# Editing a nanobody against an ABM domain protein

The target is an ABM domain-containing protein from Chloroflexota: MPIYKTARFQVREDAIEIAKVAIETFVATVKAKEPKTLYYTSWQERDGPSRFLHHFAFEDEVAEQFHRETEWVQEFVSILYPTLVSDGVEFIDYIAVATTQR

The starting binder is a nanobody of 117 residues: QVQLQESGGGLVQAGGSLRLSCAASGSSFNFVTMGWYRQAPGKQRELVAVIINGRTAYADSVKGRFTISRDNAKNTVYLQMDSLRPEDTAVYYCNAASAGRGFREYWGQGTQVTVSS

Backbone model:
């Protein structure tokens, strides 16, 4: 059963470029090395550019656990978390209702 | 054991320049991330400049004034700091991270940079 998640966070204004480069590097690595991560999308709010939403999904719980334990996730966290304004990252799990994706 | 050694800090007048160096020793690691943090008195440590898998990024407060570079043959990262301002006064820390048998992160001891008016 696929696992759908979001991660929402706010980066300090001074560190937005650092966060974006870290995100781009991380997502490229997930694409290359995690075939059971169904998708991983990062959005930056247009009118609040310090705020980000990641929307991602795993094939199952095994894929999710693999993702969490990778060294590239640990590397990403070590760069991203110091850029945050406070309180870390808000994770929410979802149940799929409908999609236009095939 | 991996050691990071910073050098190049000191006292400089506003508008001046300094070049920080950070050499890694005791390792055959391939560092995937190298960077510089700074911490001013009474403030949180903040990331100033980083190289992530060959890409550079800067805090907005230093962009255009600071340049990070790396000599892979020497496992050394540099921070060229131009047009220095009093608000750049801080202890600057070198940071490096490696991949392989788990994630490992290393820190230098710090070097003081003081920019006088």
């Amino acid at each position: 059963m696929p696992i759908y998640k979001t991660a929402r966070f706010q980066v300090r204004e001074d560190a937005i470029e650092i966060a974006k480069v870290a995100i781009e590097t991380f997502v490229a690595t997930v694409k290359a090395k995690e075939p059971k991560t169904l998708y991983y999308t990062s959005w930056q709010e247009r009118d609040g550019p310090s705020r980000f939403l990641h929307h991602f999904a795993f094939e199952d719980e095994v894929a999710e656990q693999f993702h969490r334990e990778t060294e590239w996730v640990q590397e990403f966290v070590s760069i991203l978390y110091p850029t945050l304004v406070s309180d870390g990252v808000e994770f929410i799990d979802y149940i799929a209702v409908a999609t236009t994706q095939r | 054991q991996v050691q990071l050694q910073e050098s190049g800090g000191g006292l400089v007048q506003a508008g001046g320049s300094l070049r920080l160096s950070c050499a890694a020793s005791g390792s055959s690691f391939n560092f995937v991330t190298m960077g510089w943090y700074r911490q001013a008195p009474g403030k949180q440590r903040e990331l100033v400049a980083v190289i992530i898998n060959g890409r550079t990024a800067y805090a907005d407060s230093v962009k255009g004034r600071f340049t990070i570079s790396r000599d892979n043959a020497k496992n050394t990262v540099y921070l060229q700091m131009d047009s220095l301002r009093p608000e750049d006064t801080a202890v600057y820390y070198c940071n490096a991270a490696s991949a392989g048998r788990g994630f490992r992160e290393y820190w230098g001891q710090g070097t003081q940079v003081t920019v006088s008016s």

The site is mostly helical. One stretch of the target supplies Glu17, Ile18, Val21, Ala22, Glu24 and Thr25, and another supplies Glu71, Gln74, Glu75, Ser78, Ile79 and Pro82, with Arg12 and Asp14 in a nearby loop. The surface thus mixes acidic and hydrophobic side chains.

Every structure and outcome here comes from computer prediction, with nothing measured in an assay. All edits are to the binder, and numbering is sequential along each chain rather than by an antibody scheme.

## Design 1

What happens when Arg55 in CDR2 goes to Tyr and Gly102 in CDR3 to Leu? Binding is predicted to weaken greatly. Arg55 lies against the target's Val21 and forms a salt bridge with its Glu24, while Gly102 just grazes its Glu71. Tyrosine lacks the charge and leucine adds bulk, but the variant cannot be placed reliably, and either edit could be responsible.

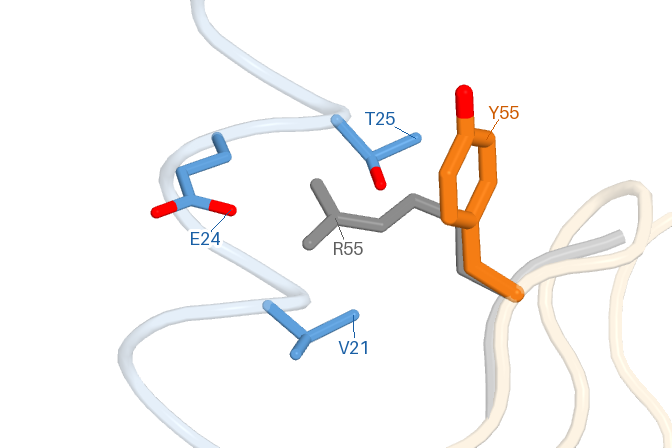
Arg55 to Tyr, laid onto the earlier pose near Val21, Glu24 and Thr25, with the old side chain gray, the new one orange and target residues blue. These views use one predicted model apiece and draw its polar contacts as dashes; only those that persist from model to model count as bonds in the text.

## Design 2

How does editing Phe103 to Leu, in CDR3, fare? It ranks worse than the starting design. The ring rests on the target's Gln74, Glu75 and Ser78, whereas leucine keeps no lasting contact. The smaller side chain probably cannot cover that stretch of helix.

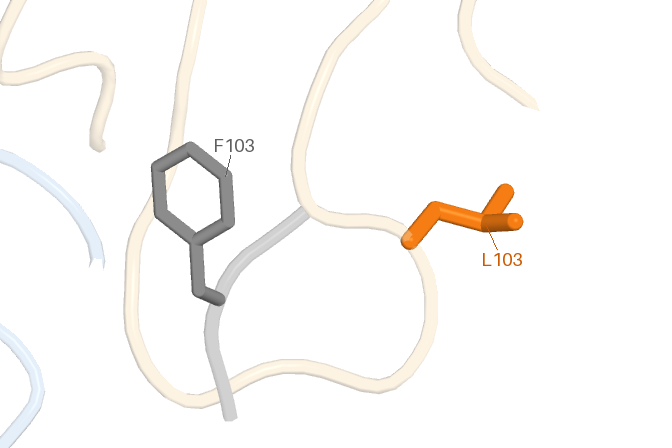
Phe103 to Leu, with the old binder laid onto the new pose and no target residue close enough to draw.

## Design 3

Suppose Phe103 goes to Lys, together with Ala59 to Ile in CDR2? Predicted binding is about unchanged, and the starting design stays the running best. Lys103 loses the ring's contacts, and the binder's Asp60 and Ser61 lose hydrogen bonds to the target's Asp14. However, where Ala59 only brushes the target's Asp14 and Ile18, Ile59 presses against Asp14 and Ala15. Gains and losses may cancel.

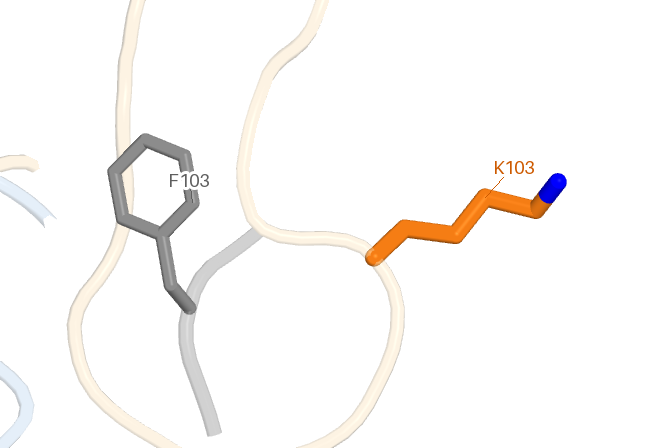
Phe103 to Lys, with the old binder laid onto the new pose and no target residue within drawing range.

## Design 4

What does Ala99 to Val do in CDR3? The modelled interaction gets stronger, and this design becomes the running best. Both side chains sit against the target's Glu71, so valine's extra methyl groups may fill the space better or steady the loop. The gain comes even though the binder's Tyr58 loses a backbone hydrogen bond to the target's Glu17, and its Asp60 approaches that like charge.

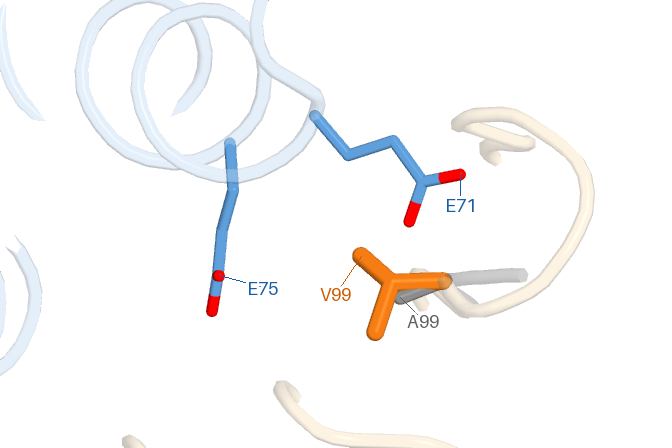
Ala99 to Val, beside the target's Glu71 and Glu75.

## Design 5

With Val99 in place, what comes of Thr33 to Asn in CDR1? The edit is predicted to impair binding. Both residues hydrogen-bond to the target's Glu75 and touch its Ile79, and asparagine also leans on Glu75. The binder's Tyr58 regains its bond to the target's Glu17, while its Asp60 trades one acidic neighbour, Glu17, for another, Asp14. These contacts do not explain the decline.

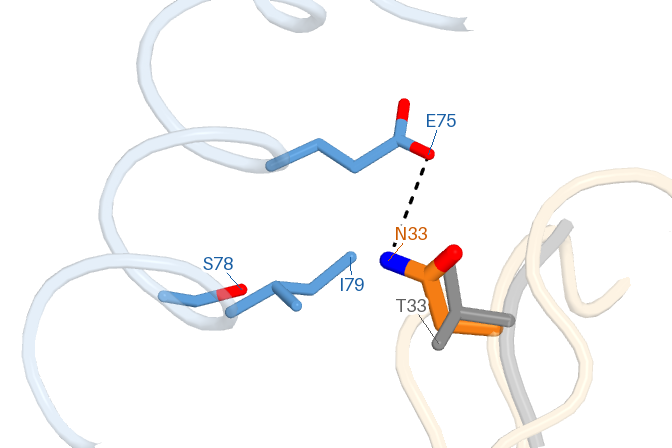
Thr33 to Asn, with the target's Glu75, Ser78 and Ile79.

## Design 6

What if Ala57 in CDR2 and Gly102 in CDR3 both become His? The result is a much poorer predicted binder, with no dependable placement on the target. In the running best, Ala57 nestles against the target's Glu17, Ile18 and Val21, and the Gly102 backbone hydrogen-bonds to its Glu71. A ring could crowd either spot, and this design cannot tell us which.

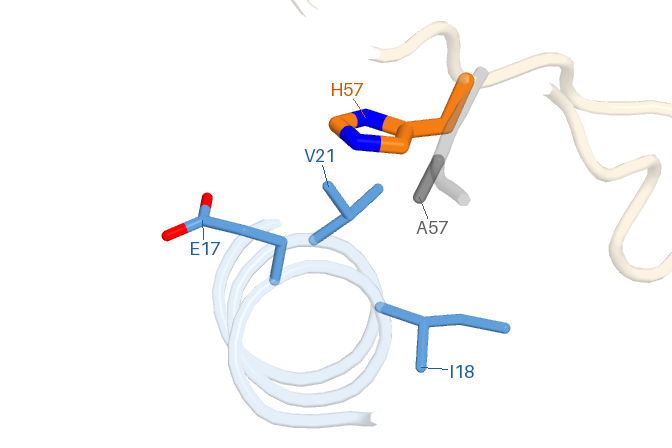
Ala57 to His, near the target's Glu17, Ile18 and Val21.

## Design 7

And Gly102 to Thr on its own? This ranks far worse, and again the binding pose is uncertain. Glycine allows backbone shapes that other residues, especially branched ones, adopt poorly. CDR3 may need such a shape to make its hydrogen bond to the target's Glu71. That would fit the Leu and His variants too.

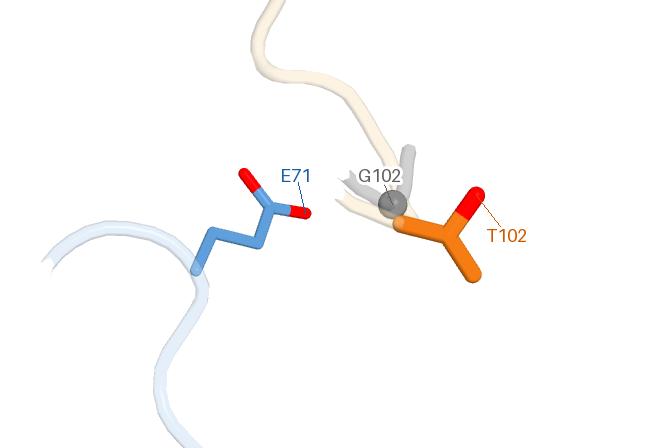
Gly102 to Thr, laid onto the earlier pose beside the target's Glu71.

## Design 8

Where does Glu105 to Thr, late in CDR3, take us? Predicted binding weakens sharply. Glu105 only skims the target's Ser78, and threonine makes no consistent contact. So small a difference at the interface does not account for so large a drop.

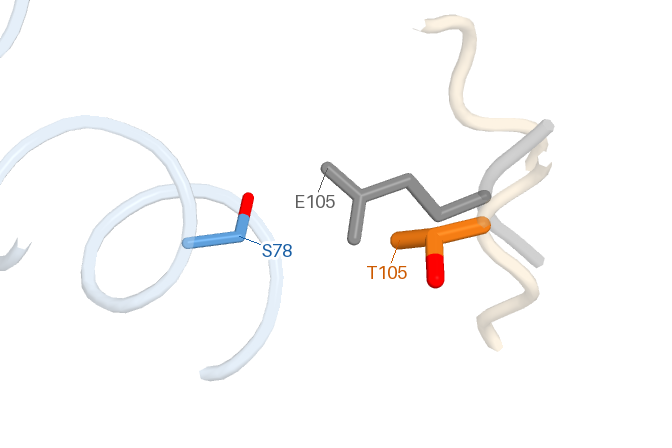
Glu105 to Thr, near the target's Ser78.

## Design 9

What follows from Gly100 to Leu in CDR3? It is predicted to impair binding severely. The Gly100 backbone hydrogen-bonds to the target's Glu71, but Leu100 has no stable contact, and the bond from the binder's Gly102 to Glu71 disappears as well. The binder's Asp60 also nears the like charge of the target's Asp14. Losing both bonds suggests that leucine reshapes or displaces the loop.

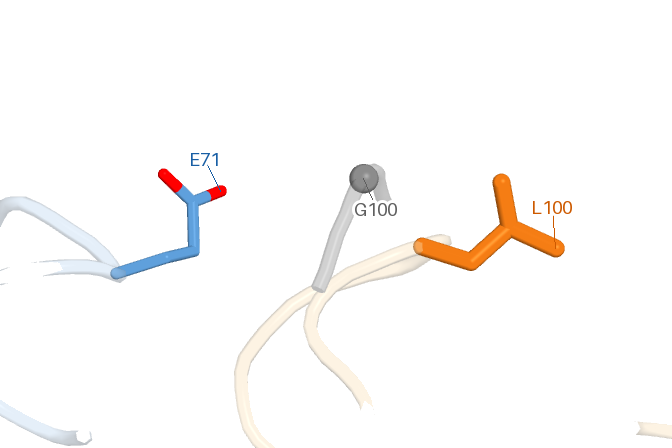
Gly100 to Leu, beside the target's Glu71.

## Design 10

How about Asn53 to Arg in CDR2, combined with Glu105 to Thr? This is a better predicted binder, and both edits join Val99 in the new running best. Asn53 hardly reaches the target's Thr25, whereas arginine lies along Thr25 and Glu75 and forms a salt bridge with the latter. The binder's Thr33 now touches Glu75 without hydrogen-bonding to it, and its Tyr58 recovers the bond to the target's Glu17.

Thr105 still stays clear of the target. Since that edit alone ranks far worse on the same background, the gain probably comes from Arg53, whose long, positive side chain suits this acidic surface.

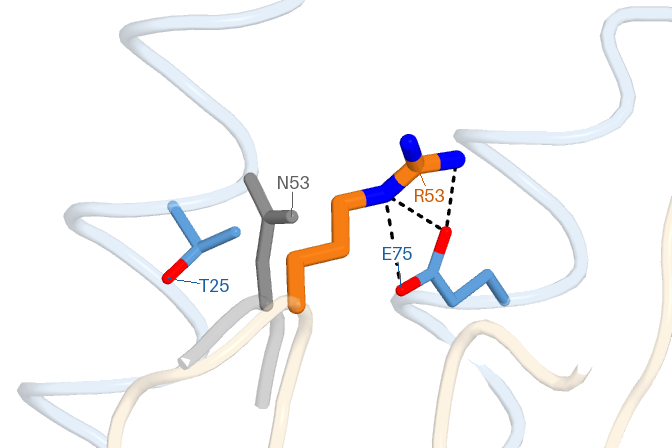
Asn53 to Arg, with the target's Thr25 and Glu75.

## Design 11

What is the effect of Ser98 to Ala in CDR3? The design ranks level with the running best and is not kept. Neither residue stays in touch with the target, and the hydroxyl appears to matter little.

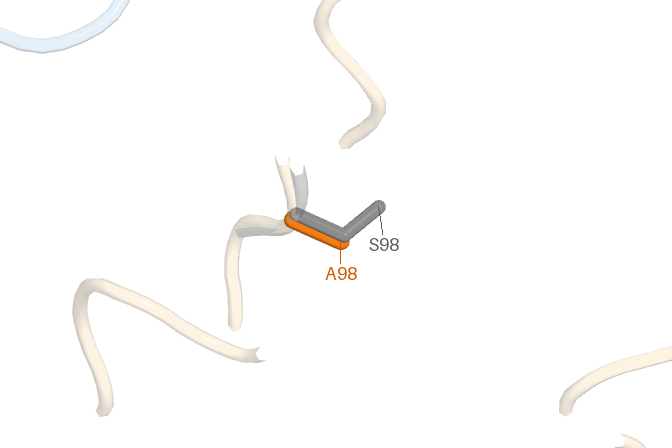
Ser98 to Ala, with no target residue near enough to draw.

## Design 12

What happens with Arg55 to Ser and Gly102 to Met? The modelled interaction gets much weaker. Serine loses the salt bridge to the target's Glu24 and only grazes its Val21 and Thr25. Met102 lacks glycine's backbone bond to the target's Glu71, and the binder's framework Tyr37 leaves the target's Pro82. Replacing Gly102 could be enough, as design 7 suggests, so the cost of losing Arg55 is unclear.

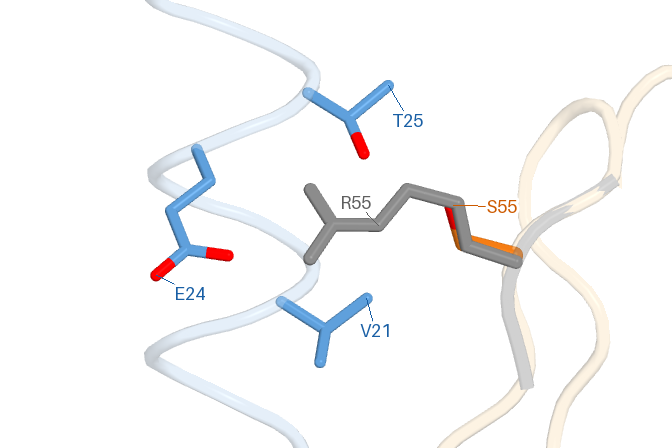
Arg55 to Ser, near the target's Val21, Glu24 and Thr25.

## Design 13

Suppose Arg55 goes to Trp and Tyr58 to Leu, both in CDR2? Binding is predicted to weaken greatly. Despite its size, tryptophan only brushes the target's Val21 and Thr25, and it cannot pair with Glu24 by charge. Leu58 skims the target's Glu17 and Ile18 without tyrosine's backbone hydrogen bond, and the binder's Ala57 loses touch with Glu17. CDR2 seems to sit less closely, though either edit could cause that.

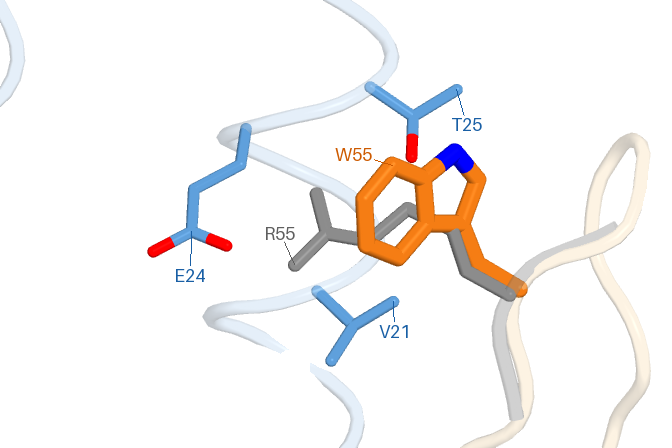
Arg55 to Trp, near the target's Val21, Glu24 and Thr25.

## Design 14

How does Thr33 to Asn fare with Arg53 and Thr105 present? Predicted binding holds about steady, and the running best stands. Threonine touches the target's Glu75 and Ile79, while asparagine keeps only Ile79. The same edit ranks worse in design 5, so perhaps position 33 matters less once Arg53 engages Glu75.

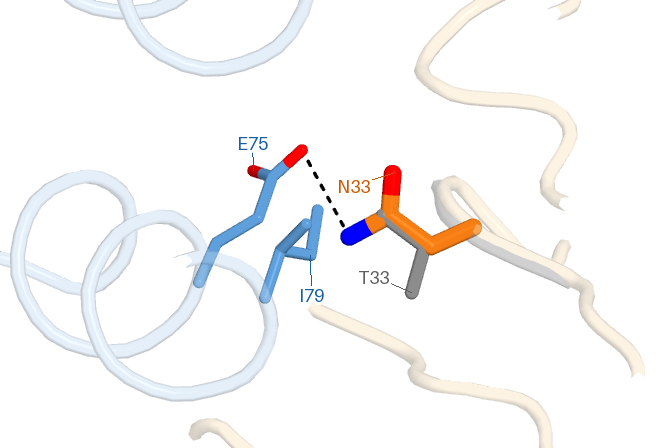
Thr33 to Asn, with the target's Glu75 and Ile79.

## Design 15

And Thr33 to Asn together with Met34 to Ile, its CDR1 neighbour? This ranks about the same as the running best, and neither edit is kept. Asn33 touches the target's Glu75 and Ile79 as threonine does, and neither residue at position 34 engages the target. The binder's Val50 gains contact with the target's Ile18, to no evident benefit.

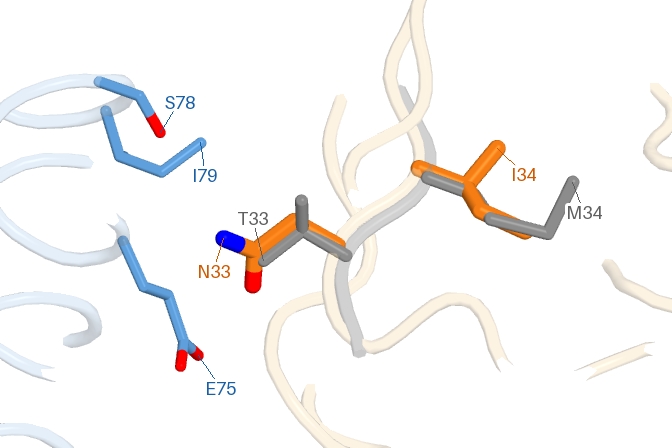
Thr33 to Asn and Met34 to Ile, with the target's Glu75, Ser78 and Ile79.

## Design 16

What comes of Thr56 to Ile in CDR2 with Arg101 to Gly in CDR3? The modelled interaction is essentially unchanged, so the running best stays. Either residue at position 56 only skims the target's Glu17 and Val21, and glycine gives up arginine's faint contact with its Glu71. Both side chains appear peripheral.

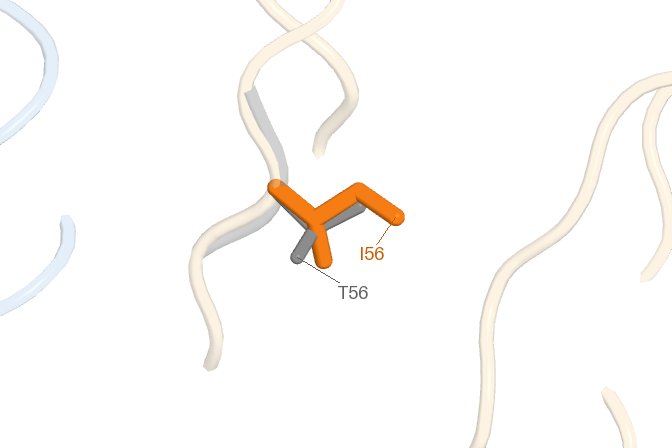
Thr56 to Ile, with no target residue close enough to draw.

## Design 17

What does Phe103 to Trp do? It gives a far poorer predicted binder. Tryptophan covers the same target residues, Gln74, Glu75 and Ser78, but contacts vanish around it. The binder's Val32 leaves the target's Glu75, its Tyr37 leaves the target's Pro82, and its Gly102 loses the bond to the target's Glu71. The larger ring may prop the surfaces apart.

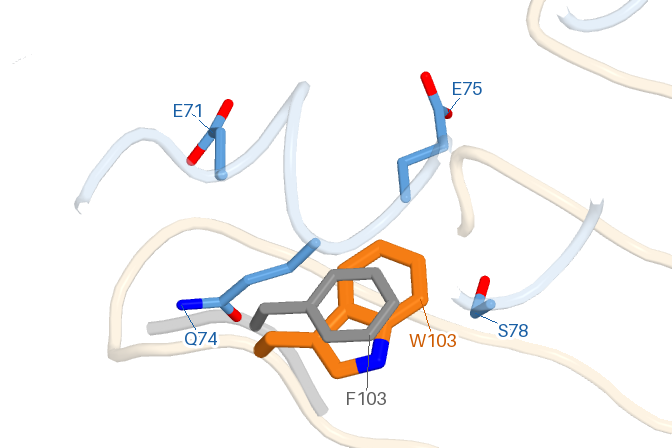
Phe103 to Trp, with the target's Glu71, Gln74, Glu75 and Ser78.

## What the predictions favor

The best overall is design 10, carrying Asn53 to Arg, Ala99 to Val and Glu105 to Thr. It ranks far better than the start, and its interface is predicted with confidence.

Its sequence is: QVQLQESGGGLVQAGGSLRLSCAASGSSFNFVTMGWYRQAPGKQRELVAVIIRGRTAYADSVKGRFTISRDNAKNTVYLQMDSLRPEDTAVYYCNAASVGRGFRTYWGQGTQVTVSS

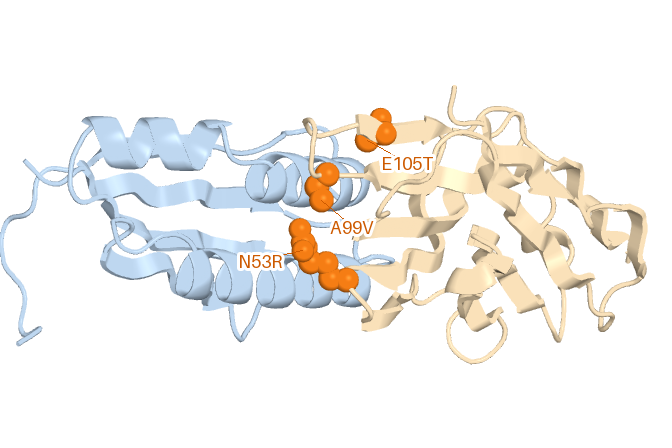
The final complex, with the target pale blue, the binder pale orange and side chains that differ from the start as orange spheres.

The predictions favor positive side chains that reach the target's glutamates: Arg53 to Glu75, Arg55 to Glu24 and framework Lys63 to Glu17. The binder's Leu47, Ile52 and Ala57 cover the hydrophobic patch around the target's Ile18, Val21 and Ile79, while its Asp60 and Ser61 hydrogen-bond to the target's Asp14. Of these binder positions, only 53, 55 and 57 are edited, always alongside another change, so their individual roles remain inferences.

In CDR3, the favored pattern is valine at 99, glycines at 100 and 102 with backbones bonded to the target's Glu71, and phenylalanine at 103 along the helix. The predictions argue against replacing either glycine, putting leucine or tryptophan at 103, or using Thr105 without Arg53. Every design that gives up Arg55 also ranks far worse, so a long, positive side chain is the safer predicted choice there.